The target was an ArsC family transcriptional regulator from Campylobacter: MKLYGIKNCNSVKKAMIALEKFNFEFLDIKKIDKEILSSWLKQKTFEELINTNGTTAKKLALTKDKLKNLNKEELENLILENPSIIKRPVVEFKNEIFVSKEYEKLL

The starting binder was a nanobody of 123 residues: QVQLVETGGGLVQPGGSLRLSCTASGFTFSSYNMYWVRQAPGKGLEWLSDISSSGGSTSYADSVKGRFTISRDNAKNTLYLQMNSLQPDDTAVYFCAKLRDYDDESYGSFFYWGQGTQVTVSS

The site combined a target helix carrying Asn10, Lys13, Lys14, Met16 and Ile17, a loop from Glu20 to Phe24, and a strand from Glu25 to Asp28. Residues are numbered sequentially along each chain, without an antibody numbering scheme. All structures were predicted, and every effect reported here was computed from them rather than measured.

At the start, the binder's framework residues Val37, Leu45, Trp47 and Trp113 gathered around target Ile17, as did Phe111 from its third complementarity-determining region (CDR3). Also in CDR3, Ser109 hydrogen-bonded to target Glu20, and Phe110 rested against target Phe24 and Phe26. Asp50, in CDR2, formed a salt bridge with target Lys13. Each mutation was made in the current lead, meaning the best binder so far, and compared with it.

Round 1 introduced p.Asp104Thr in CDR3, and the variant ranked about level with the starting design. The aspartate had only grazed target Phe26, and the threonine found no lasting partner. Elsewhere, binder Tyr102 gained a hydrogen bond to target Lys7, while binder Trp47 lost contact with target Lys14. Position 104 seemed to contribute little in this design, and the aspartate was kept.

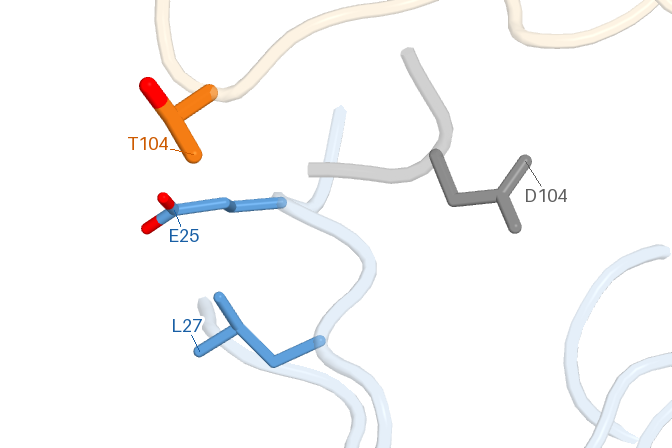
The p.Asp104Thr mutation near target Glu25 and Leu27, with the old side chain in gray, the new one in orange and target residues in blue. These views use one predicted model apiece and draw its polar contacts as dashes; the discussion ignores those that don't recur across predictions.

In round 2, p.Asp50Tyr in CDR2 was predicted to diminish binding. The aspartate had lain against target Lys13 and paired with its positive charge. With tyrosine there, the binder could not be placed reliably on the target. A bulky neutral ring cannot replace a salt bridge, which probably accounted for some of the loss.

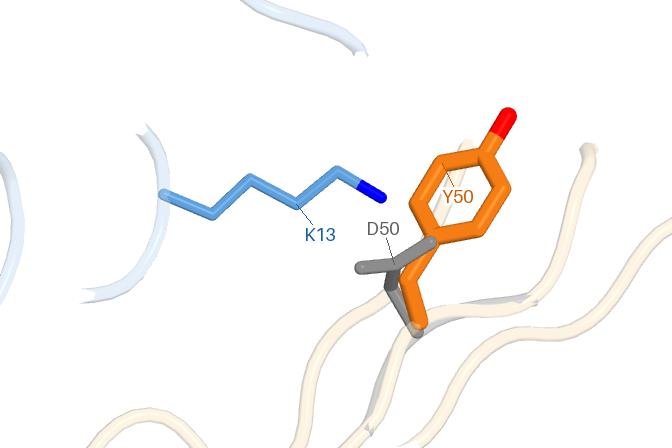
The p.Asp50Tyr variant laid onto the earlier pose, beside target Lys13.

Round 3 tried p.Ser109Asp in CDR3, which gave a poorer predicted binder. Serine had hydrogen-bonded to target Glu20, whereas the variant had no dependable bound arrangement. Replacing a hydroxyl with a carboxylate would remove a hydrogen-bond donor and bring two negative charges together, so repulsion was a plausible cause.

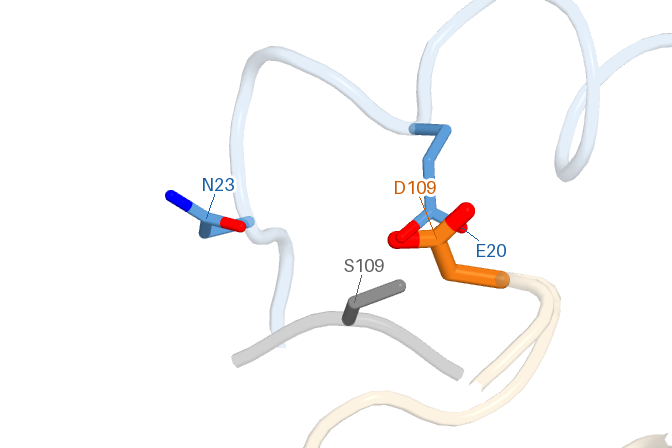
The p.Ser109Asp variant overlaid on the earlier pose, with target Glu20 and Asn23.

At the same position, p.Ser109His ranked higher in round 4 and became the current lead. Histidine gave up the serine's hydrogen bond and only brushed target Glu20 and Asn23, so its own contacts hardly explained the gain. However, the backbone of binder Tyr102 now bonded to target Lys7, and binder Gly108 formed a main-chain hydrogen bond with target Phe24. The benefit may have come from how the whole loop settled.

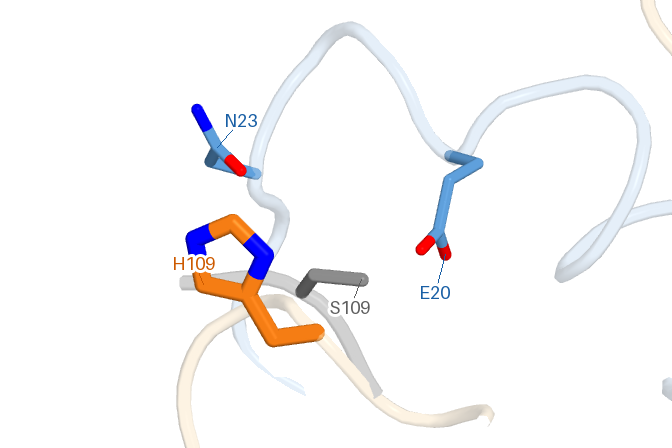
The p.Ser109His mutation beside target Glu20 and Asn23.

Round 5 made p.His109Tyr, and this variant was predicted to bind far more weakly. Histidine had sat lightly against target Glu20 and Asn23, but tyrosine yielded no trustworthy complex to inspect. An aromatic ring alone was apparently not enough, and histidine's smaller size or its ring nitrogens may have mattered.

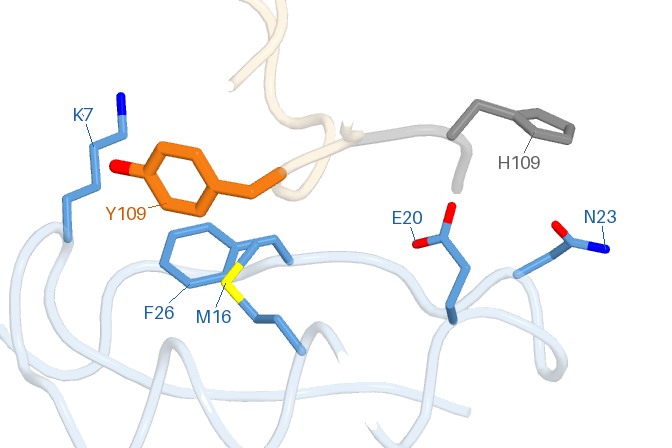
The p.His109Tyr variant laid onto the earlier pose, among target Lys7, Met16, Glu20, Asn23 and Phe26.

The CDR3 mutation p.Phe111Met ranked lower in round 6. Like phenylalanine, methionine touched target Ile17, but contacts shifted around it. Binder Trp47 and Ser59 picked up target Lys13, and binder Glu105 formed a salt bridge with target Lys7, while binder Tyr102 lost its hold on target Lys7 and Phe26. A flexible chain may have supported the loop less well than a rigid ring.

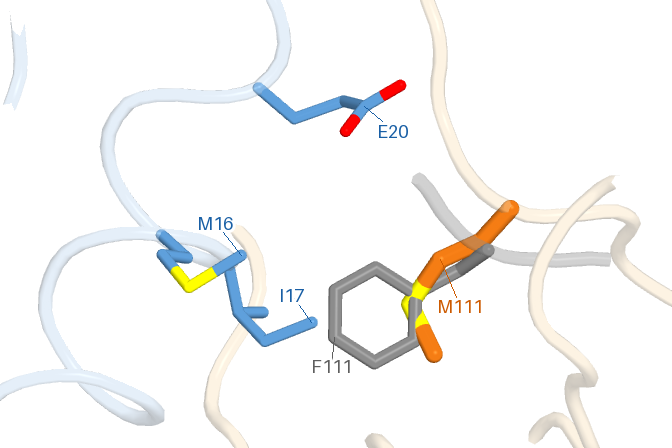
The p.Phe111Met mutation with target Met16, Ile17 and Glu20.

In round 7, p.Tyr107Asp in CDR3 was predicted to diminish binding sharply. Tyrosine had leaned on target Glu25 and hydrogen-bonded to it, and the variant could not be positioned with any certainty. Aspartate offered less surface and would have faced another acid, either of which could have been costly.

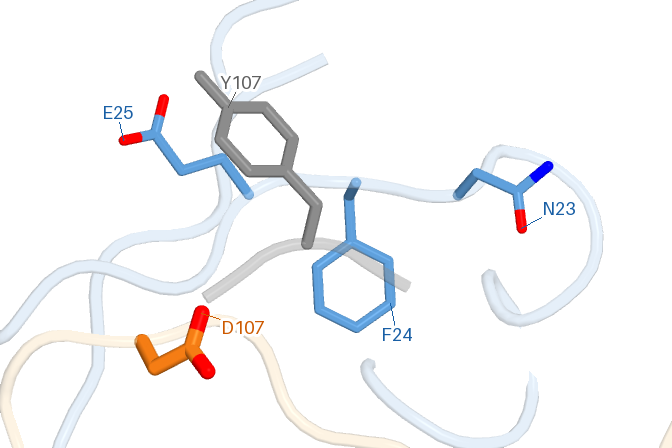
The p.Tyr107Asp variant overlaid on the earlier pose, near target Asn23, Phe24 and Glu25.

Round 8 returned to CDR2 with p.Asp50Glu, which was predicted to bind worse. Glutamate preserved the charge that had paired with target Lys13, yet no reliable binding geometry emerged. Together with the tyrosine result, this suggested that the position needed aspartate's short reach as well as its charge. Even one added methylene can misplace a carboxylate.

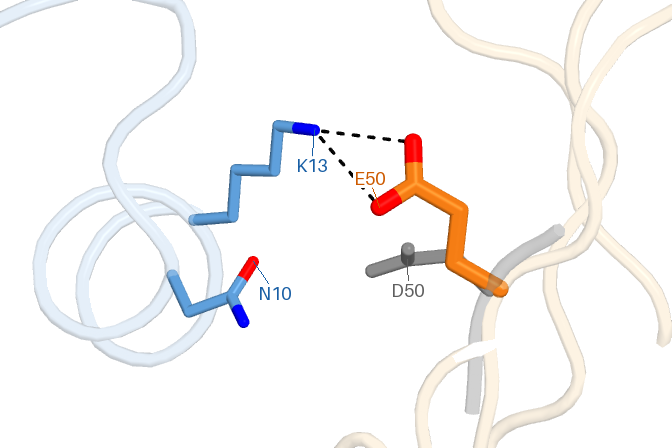
The p.Asp50Glu mutation near target Asn10 and Lys13.

With p.Tyr102Phe in CDR3, round 9 produced a far better predicted binder, which became the current lead. Both rings nestled against target Lys7, Met16 and Phe26, and both residues bonded to that lysine through their backbone. Removing the hydroxyl may have spared the cost of burying a polar group in largely nonpolar surroundings. Further along the loop, binder Asp104 gained contact with target Leu27 and escaped a close like-charge approach to target Asp28. Binder Tyr107 exchanged its hydrogen bond to target Glu25 for contact with target Asn23 and Phe24.

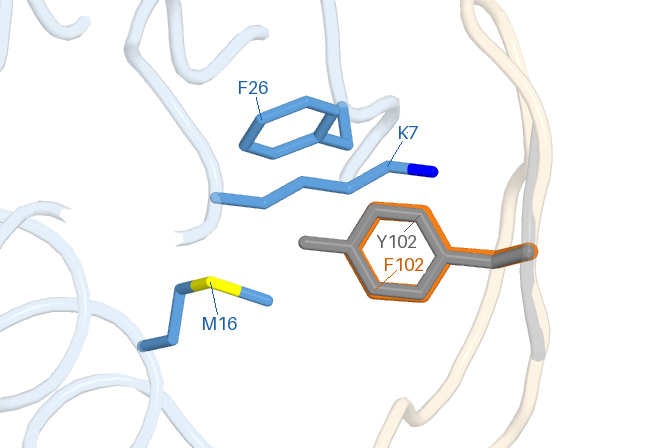
The p.Tyr102Phe mutation among target Lys7, Met16 and Phe26.

Round 10 tested p.Tyr107Ile, and predicted binding was essentially unchanged. Tyrosine had spanned target Asn23, Phe24 and Glu25, while isoleucine reached only the glutamate. Binder Asp104 and His109 also shed contacts, at no evident cost. Set beside the aspartate result, this suggested that a sizeable uncharged side chain sufficed here. The current lead retained tyrosine.

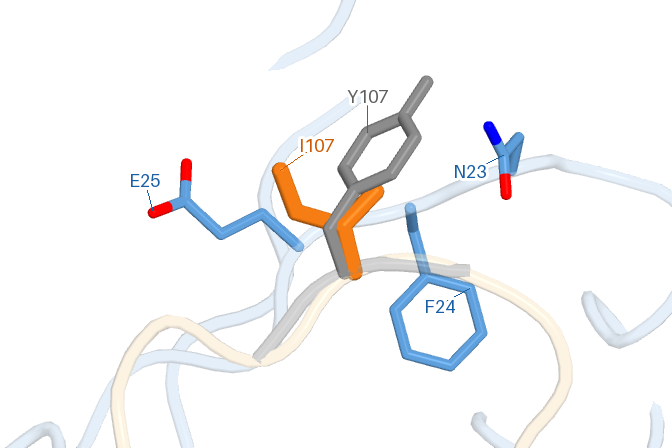
The p.Tyr107Ile mutation alongside target Asn23, Phe24 and Glu25.

In round 11, p.Phe102Pro ranked far lower. Proline kept only a glancing contact with target Lys7, losing the backbone hydrogen bond and the ring's contacts with target Met16 and Phe26. Binder Asp104 also came away from target Leu27 and Asp28. Proline is small and constrains the main chain, so it probably both uncovered the nonpolar patch and bent the loop.

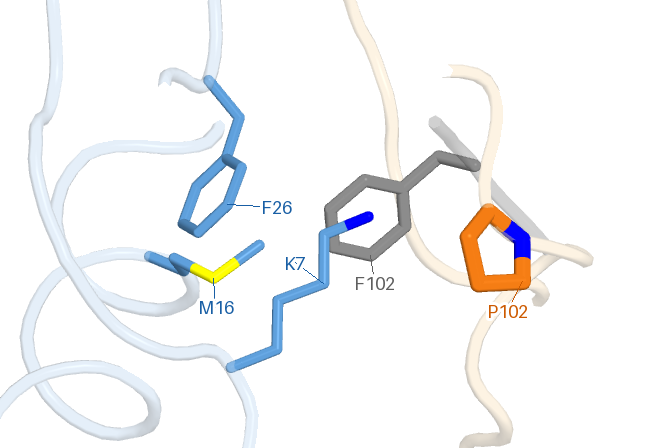
The p.Phe102Pro mutation with target Lys7, Met16 and Phe26.

The variant in round 12, p.Phe111Val, was predicted to bind much more weakly. Phenylalanine had covered target Met16 and Ile17 in the current lead, but valine touched target Glu20 instead. Binder Leu45 lost contact with that glutamate, and binder His109 lost its bond to the glutamate's backbone. Although hydrophobic, valine seemed too short to fill the space against the helix.

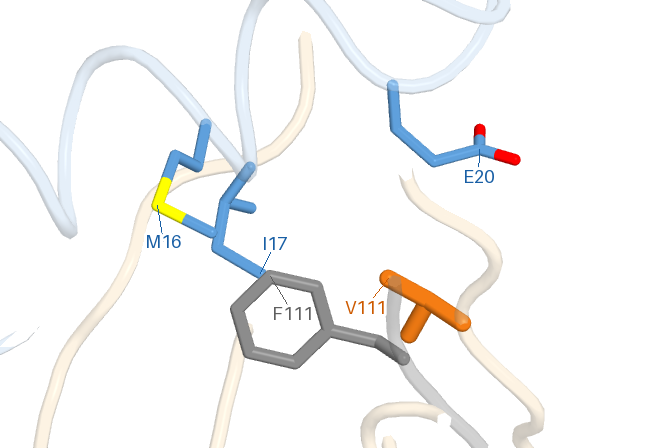
The p.Phe111Val mutation near target Met16, Ile17 and Glu20.

Round 13 brought p.Ser106Tyr into CDR3 and gave a much poorer predicted binder. The main-chain hydrogen bond from this position to target Phe26 survived. However, binder Asp104 lost its contact with target Leu27 and its bond to the backbone of target Asp28, and binder Tyr107 left target Asn23 while regaining a bond to target Glu25. The large ring may have disturbed the loop's shape, though its own contacts did not explain so large a drop.

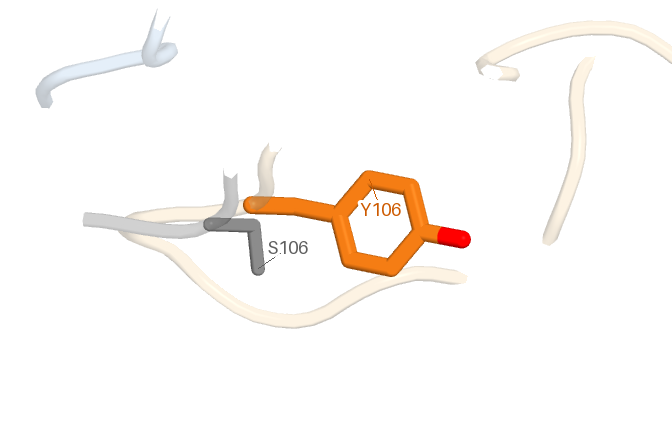
The p.Ser106Tyr mutation, with no target residue close enough to be drawn.

In round 14, the CDR3 variant p.Phe110Tyr was predicted to bind worse. The ring stayed against target Met16, Phe24 and Phe26, and the new hydroxyl bonded to the backbone of both target phenylalanines. Meanwhile, binder Asp104 lost its grip on target Leu27 and Asp28, and its charge moved close to that of the latter. The added hydrogen bonds apparently did not repay this shift or the cost of stripping water from the hydroxyl.

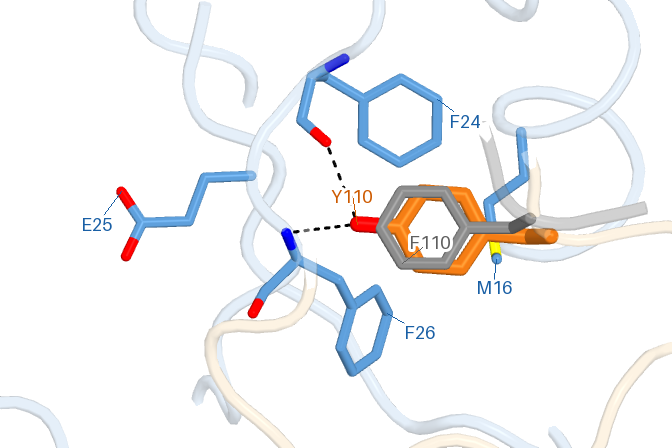
The p.Phe110Tyr mutation among target Met16, Phe24, Glu25 and Phe26.

Round 15 examined p.Phe111Trp, which ranked far below the current lead. Tryptophan kept contact with target Ile17 but not Met16, and binder His109 lost interactions with target Glu20 and Asn23. The larger ring may have pushed this stretch of the loop out of place. Since methionine and valine had also ranked lower, the position appeared to select for phenylalanine's particular size and shape.

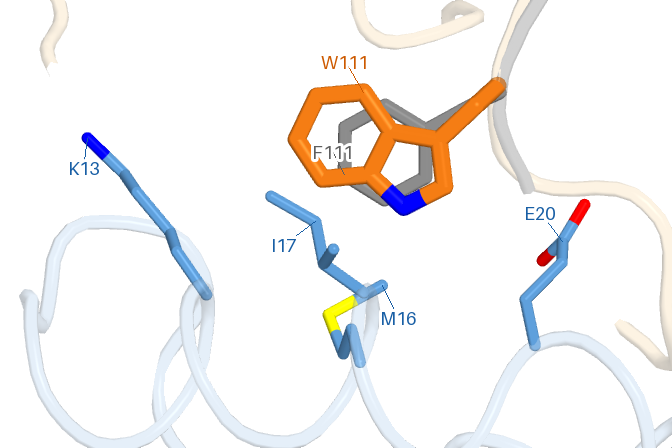
The p.Phe111Trp mutation with target Lys13, Met16, Ile17 and Glu20.

In round 16, p.His109Ser restored the starting residue and was predicted to diminish binding greatly. In the current lead, which now carried Phe102, histidine lay against target Glu20 and hydrogen-bonded to its side chain, its backbone and target Asn23. Serine kept only the bond to the glutamate's side chain, and binder Trp113 lost its own bond to that residue. This agreed with round 4 and suggested that histidine could bridge parts of the target loop that serine could not reach.

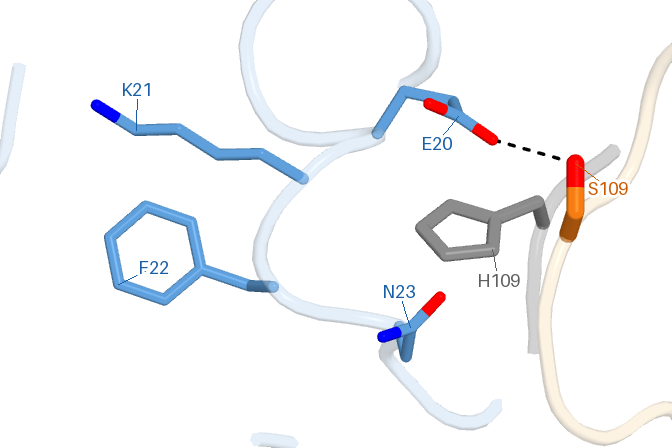
The p.His109Ser mutation beside target Glu20, Lys21, Phe22 and Asn23.

Round 17 made p.Phe110Pro, a far poorer predicted binder. Phenylalanine had fitted among target Met16, Phe24 and Phe26, and the proline variant had no credible docked position. Losing the ring probably left this hydrophobic cluster uncovered, and proline's restricted backbone may have added to the penalty.

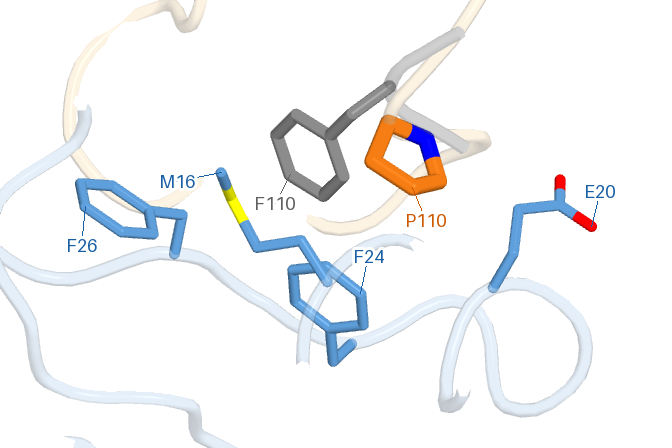
The p.Phe110Pro variant laid onto the earlier pose, with target Met16, Glu20, Phe24 and Phe26.

In round 18, the CDR3 variant p.Glu105Gly was predicted to bind more tightly and became the current lead. Glutamate had touched target Leu27 but had also held its negative charge near target Glu25. Glycine removed both interactions while preserving the main-chain hydrogen bond with target Phe26. Binder Asp103 gained a salt bridge with target Lys7 and binder Asp50 settled against target Lys13, although binder Asp104 lost contact with target Leu27. Relief of repulsion was a likely explanation, perhaps helped by glycine's flexibility.

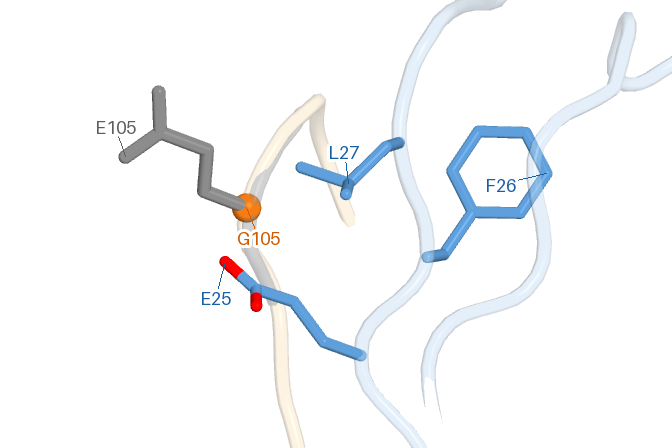
The p.Glu105Gly mutation along target Glu25, Phe26 and Leu27.

The best design overall carried p.Ser109His, p.Tyr102Phe and p.Glu105Gly, and it ranked far higher than the start: QVQLVETGGGLVQPGGSLRLSCTASGFTFSSYNMYWVRQAPGKGLEWLSDISSSGGSTSYADSVKGRFTISRDNAKNTLYLQMNSLQPDDTAVYFCAKLRDFDDGSYGHFFYWGQGTQVTVSS

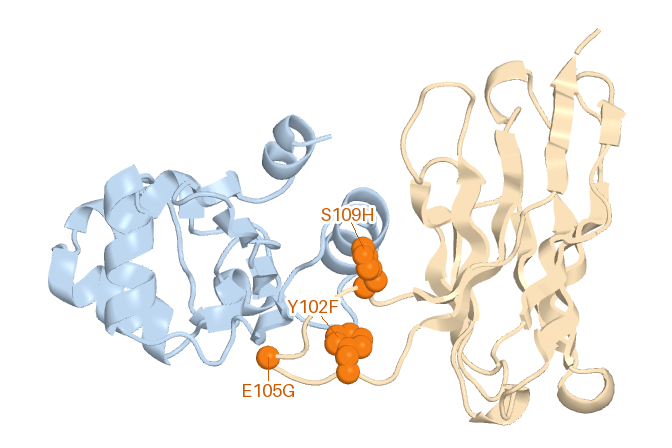
The whole final complex, with the target in pale blue, the binder in pale orange and the side chains that differ from the start as orange spheres.

Taken together, the predictions favored a binder that covered the target's hydrophobic Met16, Ile17, Phe24 and Phe26 with closely fitted rings. Phenylalanine was the preferred residue among those tried at binder positions 102, 110 and 111. Framework Val37, Leu45 and Trp47 completed the cover over target Ile17, and binder Trp113 met target Glu20, though these positions were never varied. Around this core, the predictions favored a short acid at binder position 50 for target Lys13, and histidine at 109 for target Glu20 and Asn23.

Along the target strand and the adjoining loop, the modelled binder held on through the backbone of its Gly105, Ser106 and Gly108, flanked by salt bridges from its Asp103 and Asp104 to target Lys7 and Lys31, respectively. Small residues were favored at binder positions 105 and 106, while 107 accepted either tyrosine or isoleucine. The predictions argued against acids at 105, 107 and 109, which faced target Glu25 or Glu20, and against a ring hydroxyl or a proline at 102 and 110. They also disfavored tyrosine at 50, 106 and 109, a longer acid at 50, and a smaller, larger or more flexible substitute for the ring at 111.